# Design review: a minibinder against TsaE

The target is the tRNA threonylcarbamoyladenosine biosynthesis protein TsaE, from the Cyanobacteriota/Melainabacteria group.

Target sequence: MKKFLTKSAEETVALGEKIGAFLVPNDVVGLFGPLGAGKTTLIQGIAKGLAVRDYVTSPTFIIINEYQGRFPLYHIDLYRLEETKEVEELGIEEYFYKGGICVIEWAEKLEKLLPKQMEAIKLKVISEKEREICLSSGLAQRLK

Starting binder: SEIERYKRYILLLIKNARFMPRKIGEMLKRGDPDAGDMYDDMRREFAKVDEKIAEKVEEMVRFIREGRVGAFERALEELMRLFDELERRVRQ

Here is the predicted structure of the unmutated complex.
Amino acid sequence: MKKFLTKSAEETVALGEKIGAFLVPNDVVGLFGPLGAGKTTLIQGIAKGLAVRDYVTSPTFIIINEYQGRFPLYHIDLYRLEETKEVEELGIEEYFYKGGICVIEWAEKLEKLLPKQMEAIKLKVISEKEREICLSSGLAQRLK
Amino acid sequence: SEIERYKRYILLLIKNARFMPRKIGEMLKRGDPDAGDMYDDMRREFAKVDEKIAEKVEEMVRFIREGRVGAFERALEELMRLFDELERRVRQ
Repeated sequence: MKKFLTKSAEETVALGEKIGAFLVPNDVVGLFGPLGAGKTTLIQGIAKGLAVRDYVTSPTFIIINEYQGRFPLYHIDLYRLEETKEVEELGIEEYFYKGGICVIEWAEKLEKLLPKQMEAIKLKVISEKEREICLSSGLAQRLK
Repeated sequence: SEIERYKRYILLLIKNARFMPRKIGEMLKRGDPDAGDMYDDMRREFAKVDEKIAEKVEEMVRFIREGRVGAFERALEELMRLFDELERRVRQ
């Protein structure tokens, strides 16, 4: 595991961009941390690193978003889901194997549905502007 | 093509929306401040695609606010049929 301290939203985006640059089809990345920890900001960086051109805010009811960069990017936000059967009803598991890249906010809600290939990023609020971002060893080894 | 991308967007919209009316209803009953925005966004997105769906979404929220559970459930059943019809149309 490897930890990074970011001191601004711009630094969080920059770290996300480095991560996005090495992601490949069928990578699944779970993001963990409290509301406001910078998960969406990091994903904006990841989208930039994947050369997604049209990363825009989606309607508030959307849980699964699809973007196109170098590869398809599936941004999944499980914040509103309370039960594992809701995850199954949305067919979220199919995205793990569609030949794109999954980034999943609130991934702890997957529970028993966690795919074996999932890597983790854990975010902590350190202060108003500072975040601790911890990459699982599989992601850390790929960061150059 | 642009047409195929738009069709995929509509299918994605339906996929997300089938779950949402019941979830929004639960949030409204709890007084969740985000429920109104989610409802408004859903109504607005479907108004661009199928006005009958947008109208049904509006009805469903009204029935929840009035405590009319039976009317909400019947409207939800009709909404699912409207999604099925739109999905068939989009797939050909």

All structures and binding outcomes here are computational predictions, and none has been measured.

## The Phe61 patch and the Glu94 flank

Round 1 swaps Met20 to Ser on the binder's first helix, where the methionine packs against the target's Phe61 and Ile63. The predictions suggest that this leaves affinity lower than in the parent, the best design so far. Serine keeps Phe61 but does not reach Ile63, so in this parent the shorter side chain may give up useful nonpolar contact. The starting design stays.

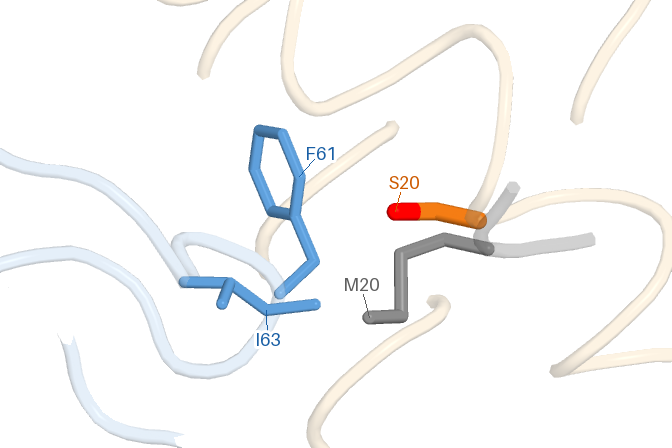
Met20 to Ser beside the target's Phe61 and Ile63, with the old side chain in gray, the new one in orange and target residues in blue. Dashes in these pictures mark polar contacts in a single prediction; a bond that most other predictions lack is treated as absent in the text.

Round 2 pairs Lys15 to Trp with Met20 to Val. The lysine forms a salt bridge with the target's Glu94 and rests against Tyr95, while the methionine touches Phe61 and Ile63. The computed verdict is a loss. Trp15 lies against the target's Ile64, Leu90 and Ile92, Val20 touches only Phe61, and binder Arg8 picks up target Glu66. Losing either the Glu94 bridge or the Ile63 contact could be responsible, and neither swap is kept.

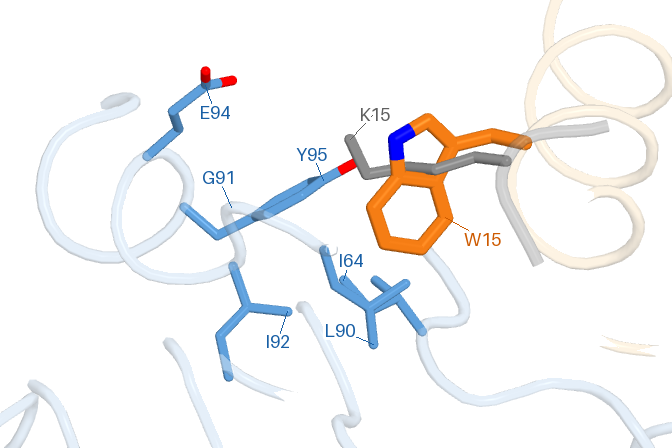
Lys15 to Trp, with the target's Ile64, Leu90, Gly91, Ile92, Glu94 and Tyr95.

## Around Arg80, Phe61 and the acidic edge

Round 3 swaps Asp34 to Leu on the second helix, where the aspartate sits against the target's Arg80 and pairs with its charge. Carrying leucine, the binder is predicted to bind much like the parent. Leu34 only grazes Arg80, which suggests that the salt bridge adds little, as is common when water competes for both charges. The parent is unchanged.

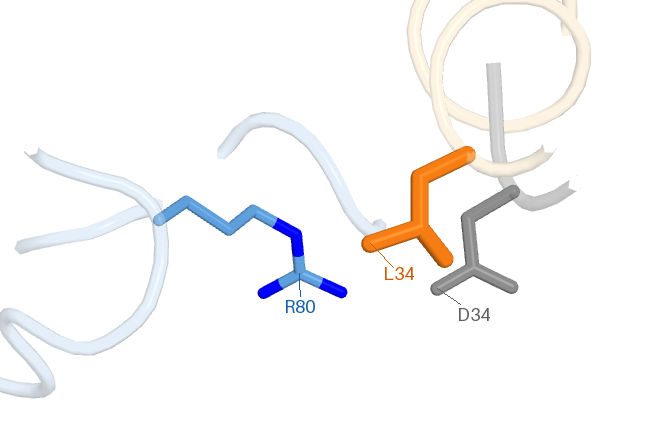
Asp34 to Leu, with the target's Arg80.

Round 4 swaps Met20 to Asp, again replacing the side chain that lies on the target's Phe61 and Ile63. With aspartate introduced, predicted affinity falls sharply. The variant has no reliably modelled placement, so its contacts cannot be read. A carboxylate probably pays heavily for shedding water beside these nonpolar residues, and the target's nearby glutamates may repel it. The swap is dropped.

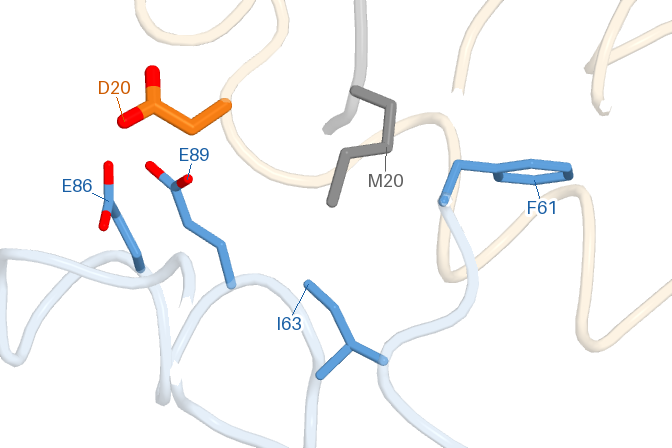
Met20 to Asp, laid onto the parent's pose, with the target's Phe61, Ile63, Glu86 and Glu89.

Round 5 swaps Arg30 to Lys, at a first-helix position that forms a salt bridge with the target's Glu82. In the model, the variant is probably indistinguishable from the parent. Lysine keeps the positive charge but hardly reaches Glu82, so close pairing here seems dispensable. Arg30 stays.

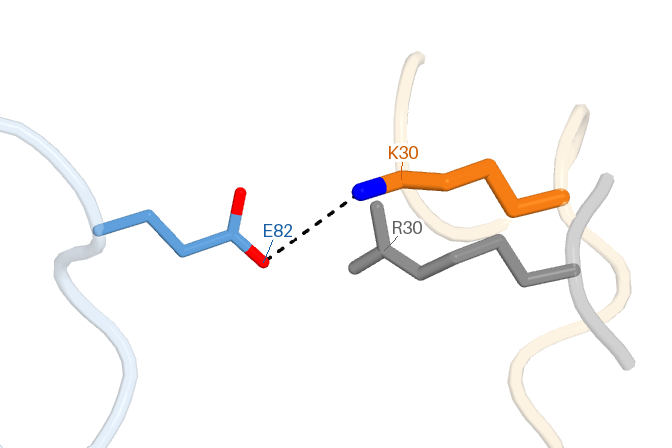
Arg30 to Lys, with the target's Glu82.

Round 6 combines Pro21 to Ser with Glu26 to Arg, both on the first helix and neither in steady contact with the target. Introduced into the parent, the pair produces a predicted gain in binding. Arg26 forms salt bridges with the target's Glu86 and Glu89, while Ser21 stays clear of the interface. Binder Arg8 gains target Glu66 and binder Ala17 meets Phe61, though the backbones of binder Asp37 and Met38 lose their hydrogen bonds to target Thr60.

Reversing a negative charge beside an acidic surface plausibly helps, and so might removing a proline from within a helix. The round cannot separate these effects, and both swaps enter the new parent.

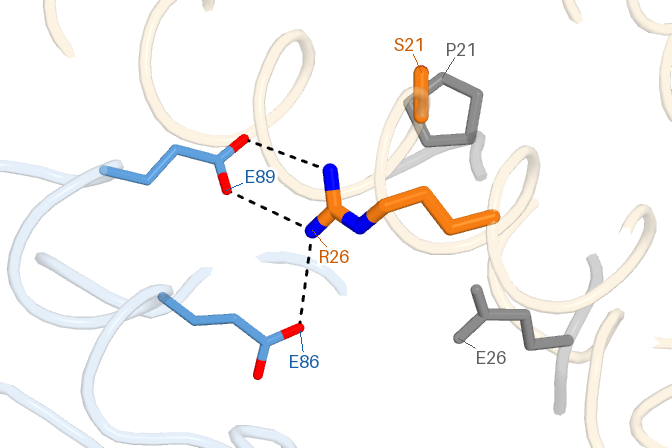
Glu26 to Arg and Pro21 to Ser, with the old binder laid onto the new pose beside the target's Glu86 and Glu89.

## The strand at Ile64 and the loop at Phe61

Round 7 makes two swaps, Leu12 to Lys and Glu45 to Phe. The leucine lies along the target's strand at Ile64, Asn65 and Glu66, and the glutamate, on the second helix, rests on the target's Pro59 and Phe61. It would seem from the prediction that the pair leaves affinity far lower.

Lys12 now touches Ile64 and Tyr95, and Phe45 touches Ile62. Other contacts rearrange: binder Asp41 gains a salt bridge to target Arg80, but binder Arg8 and Lys15 lose theirs to Glu66 and Glu94. Either the new charge or the bulky ring may push the binder out of register. Both are discarded.

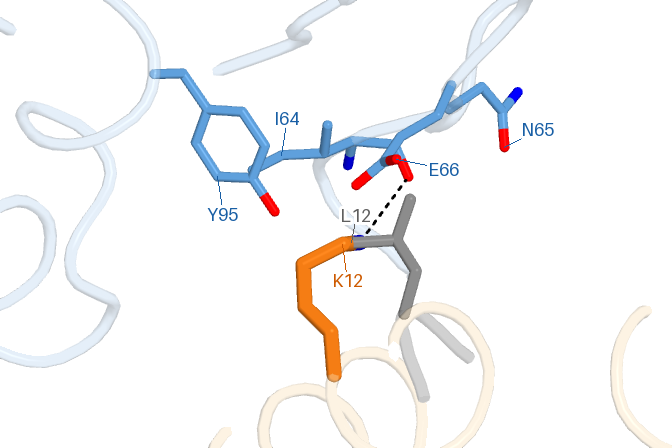
Leu12 to Lys, with the target's Ile64, Asn65, Glu66 and Tyr95.

Round 8 swaps Glu45 to Leu alone, at the same contact with the target's Pro59 and Phe61. The predicted verdict is neutral. Leucine keeps Phe61 and lets go of Pro59, so the charge seems unnecessary, yet a nonpolar replacement brings no evident benefit. This does not settle whether phenylalanine fits here. Glu45 stays.

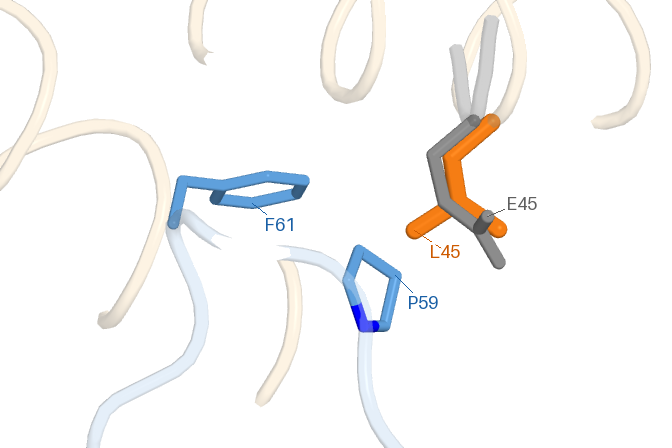
Glu45 to Leu, with the target's Pro59 and Phe61.

Round 9 swaps Leu13 to Glu, replacing a first-helix side chain that leans on the target's Phe61. With glutamate, the binder is expected to bind about as well as the parent. Glu13 only brushes Phe61 and Ile62, while binder Phe46 comes into contact with Phe61 and may compensate. The position is probably peripheral enough for a charge to stay in water. The swap is not kept.

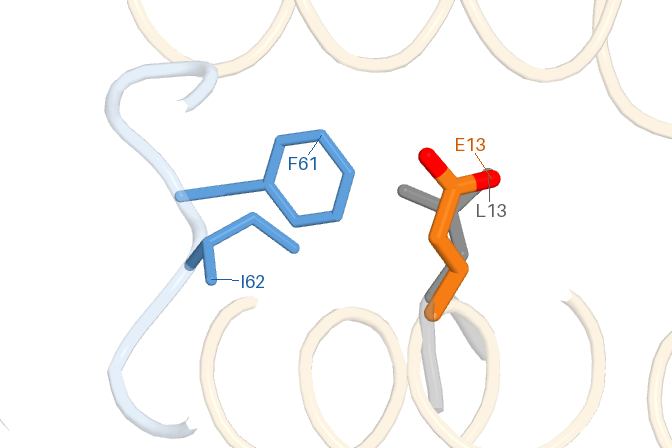
Leu13 to Glu, with the target's Phe61 and Ile62.

Round 10 swaps Met20 to Phe, over the methionine's contact with the target's Phe61 and Ile63. With the ring in place, computed affinity falls. Phe20 keeps both contacts and adds Leu81, but binder Tyr9, Leu12 and Leu13 move onto target Ile62. Leu12 leaves Asn65 and Glu66, and binder Lys15 loses Glu94. The rigid ring appears to win local packing at the cost of displacing the helix, and it is not retained.

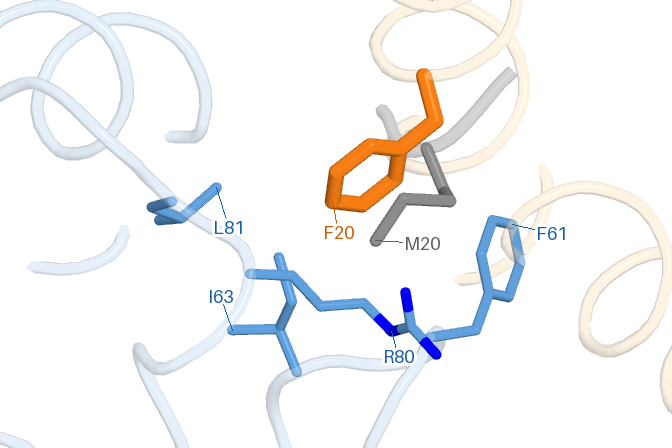
Met20 to Phe, with the target's Phe61, Ile63, Arg80 and Leu81.

## Behind the interface and along Ile63

Round 11 swaps Tyr39 to Met on the second helix, where the tyrosine has no lasting contact with the target. The model flags this variant as probably tighter than the parent. Met39 also stays off the target. Elsewhere, binder Arg22 gains a salt bridge to target Glu89, while binder Ala17 leaves Phe61 and Glu45 leaves Pro59. The contacts do not clearly explain the gain, though altered packing within the binder is possible. Met39 is carried forward.

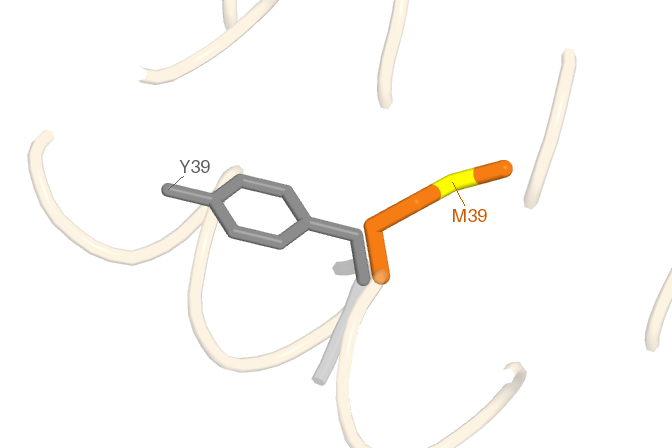
Tyr39 to Met, with no target residue close enough to be drawn.

Round 12 swaps Phe19 to Met. This first-helix ring sits among the target's Ile63, Leu81, Glu86, Glu89 and Leu90. Placed in the parent, methionine produces a large predicted loss in binding. It keeps Glu86, Glu89 and Leu90 but misses Ile63 and Leu81. Binder Asn16 also loses its hydrogen bond to the Ile63 backbone, and binder Leu12 slides from Asn65 and Glu66 toward Ile62. The broad ring probably fills this hollow and seats the helix in a way that a slim, flexible chain cannot. Phe19 stays.

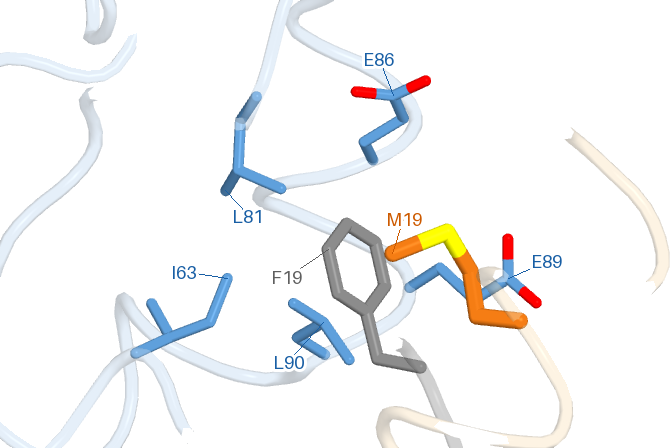
Phe19 to Met, with the target's Ile63, Leu81, Glu86, Glu89 and Leu90.

Round 13 repeats Met20 to Ser, now in a parent carrying Ser21, Arg26 and Met39, where the methionine still touches the target's Phe61 and Ile63. This time the swap appears to leave predicted affinity higher. Ser20 rests on Phe61 and hydrogen-bonds to its backbone, a bond absent in round 1, while binder Lys23 stops packing against target Arg80.

The intervening swaps, perhaps the removal of neighboring Pro21, may position the hydroxyl well enough to outweigh the lost Ile63 contact. The same swap can evidently have opposite effects in different parents. Ser20 joins the new parent.

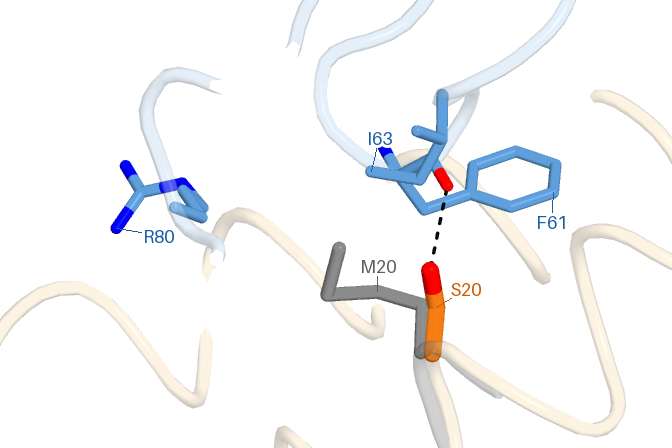
Met20 to Ser, with the target's Phe61, Ile63 and Arg80.

Round 14 swaps Ile14 to Leu, at a first-helix position without a steady target contact. The computed result is neutral. Leucine makes no such contact either, and exchanging similar nonpolar side chains away from the target probably disturbs little. Ile14 stays.

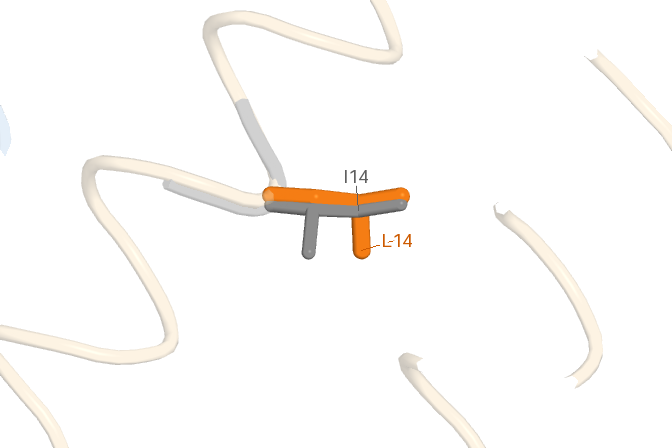
Ile14 to Leu, with no target residue near enough to appear.

## The Glu82 loop and the backbone at Ile63

Round 15 swaps Arg30 to Tyr, replacing the salt bridge partner of the target's Glu82. Carrying tyrosine, the binder is modelled as binding like the parent. Tyr30 has no persistent target contact, and binder Phe19 loses touch with target Glu89. Together with round 5, this suggests that neither the bridge nor the charge at position 30 matters much. The parent is retained.

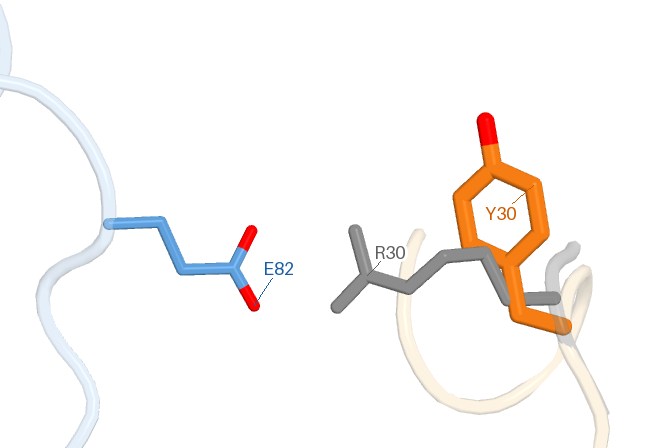
Arg30 to Tyr, with the target's Glu82.

Round 16 combines Lys23 to Arg with Met42 to Leu. The lysine hydrogen-bonds to the backbone of target Arg80 and pairs with Glu82 and Glu86, while the methionine, on the second helix, lies against target Phe61. With both swaps introduced, expected affinity falls.

Arg23 keeps the backbone bond and Glu86 and packs against Arg80, but loses Glu82. Leu42 still touches Phe61. Binder Asp34 loses its bridge to Arg80, and binder Lys15 trades its hydrogen bond to target Tyr95 for packing on Tyr95 and Ile64. Arginine may fit this polar site less neatly, but leucine's different shape could also be responsible. Neither is kept.

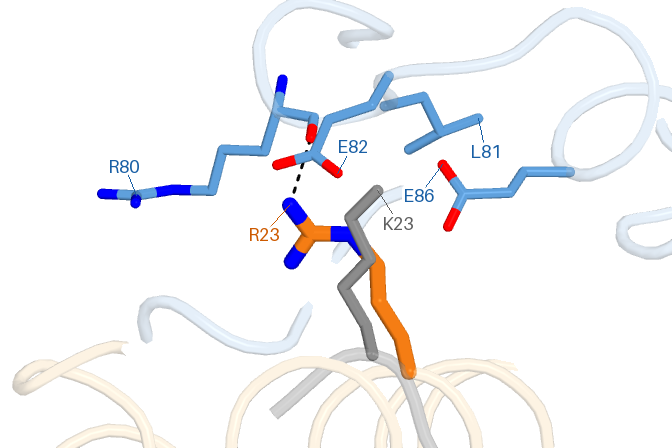
Lys23 to Arg, with the target's Arg80, Leu81, Glu82 and Glu86.

Round 17 swaps Asn16 to Gly. This first-helix asparagine packs against the target's Phe61 and Ile62 and hydrogen-bonds to the backbone of Ile63 and Ile64. The prediction marks the variant as probably far looser than the parent. Glycine makes only a glancing contact with Phe61. Binder Leu13 and Ala17 move onto Ile62 and Phe61 respectively, but Leu12 loses Asn65, and Lys15 loses its polar links to target Glu94 and Tyr95. The amide probably fixes the helix against the target's backbone, and glycine may also weaken the helix itself. Asn16 stays.

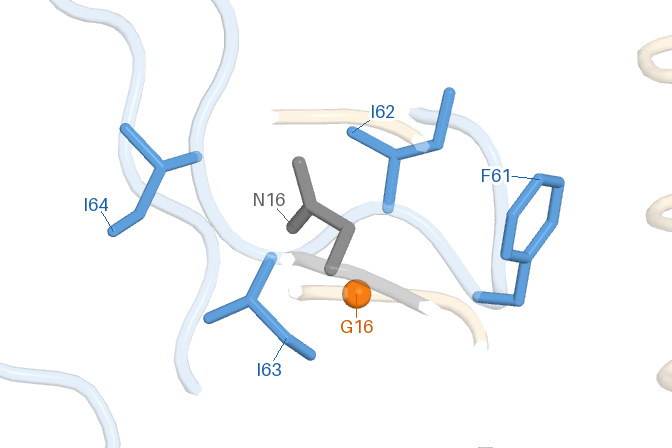
Asn16 to Gly, with the target's Phe61, Ile62, Ile63 and Ile64.

## The resulting design

The best design overall comes from round 13 and carries Met20 to Ser, Pro21 to Ser, Glu26 to Arg and Tyr39 to Met. It is predicted to bind far better than the starting design, and its interface is modelled with confidence.

Final sequence: SEIERYKRYILLLIKNARFSSRKIGRMLKRGDPDAGDMMDDMRREFAKVDEKIAEKVEEMVRFIREGRVGAFERALEELMRLFDELERRVRQ

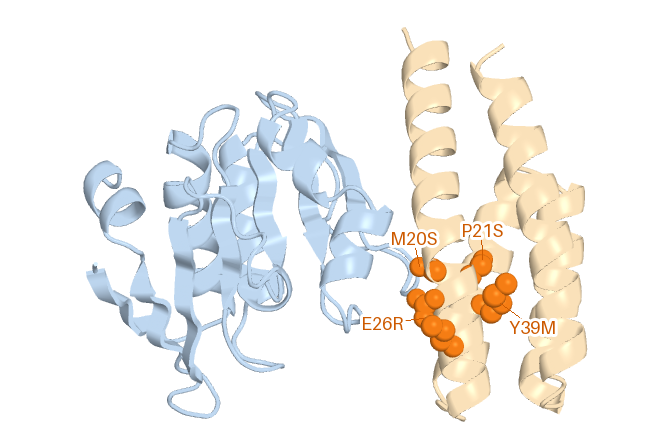
The whole final complex, with the target in pale blue, the binder in pale orange and the side chains that differ from the start as orange spheres.

## What this target wants

The predictions favor a first helix anchored by binder Asn16 and Phe19. Position 16 wants an amide that can bond to the target's backbone at Ile63 and Ile64, and position 19 wants a broad ring reaching Ile63, Leu81 and Leu90. Between the second helix's Met38 and Met42 and the first helix's Asn16 and Ser20, the binder also surrounds the target's Phe61. A small hydroxyl is favored at position 20, but only in the later parent, where it bonds to the Phe61 backbone.

Around this center, the models favor positive binder residues facing the target's glutamates: Lys15 at Glu94, Arg22 at Glu89, Lys23 at Glu82 and Glu86, and Arg26 at Glu86. These, along with Leu12 on the target's strand, are sensible to keep, although none is tested alone. Ser21 and Met39 belong to the favored design despite lying off the interface. Binder positions 13, 14, 30, 34 and 45 tolerate the single swaps tried.

The predictions argue against removing the amide at 16, slimming the ring at 19, or putting an acid or a bulky ring at 20. They also disfavor Lys12 with Phe45, Trp15 with Val20, and Arg23 with Leu42. Added local packing is worth little in these models when it comes with a shift of the first helix along the target.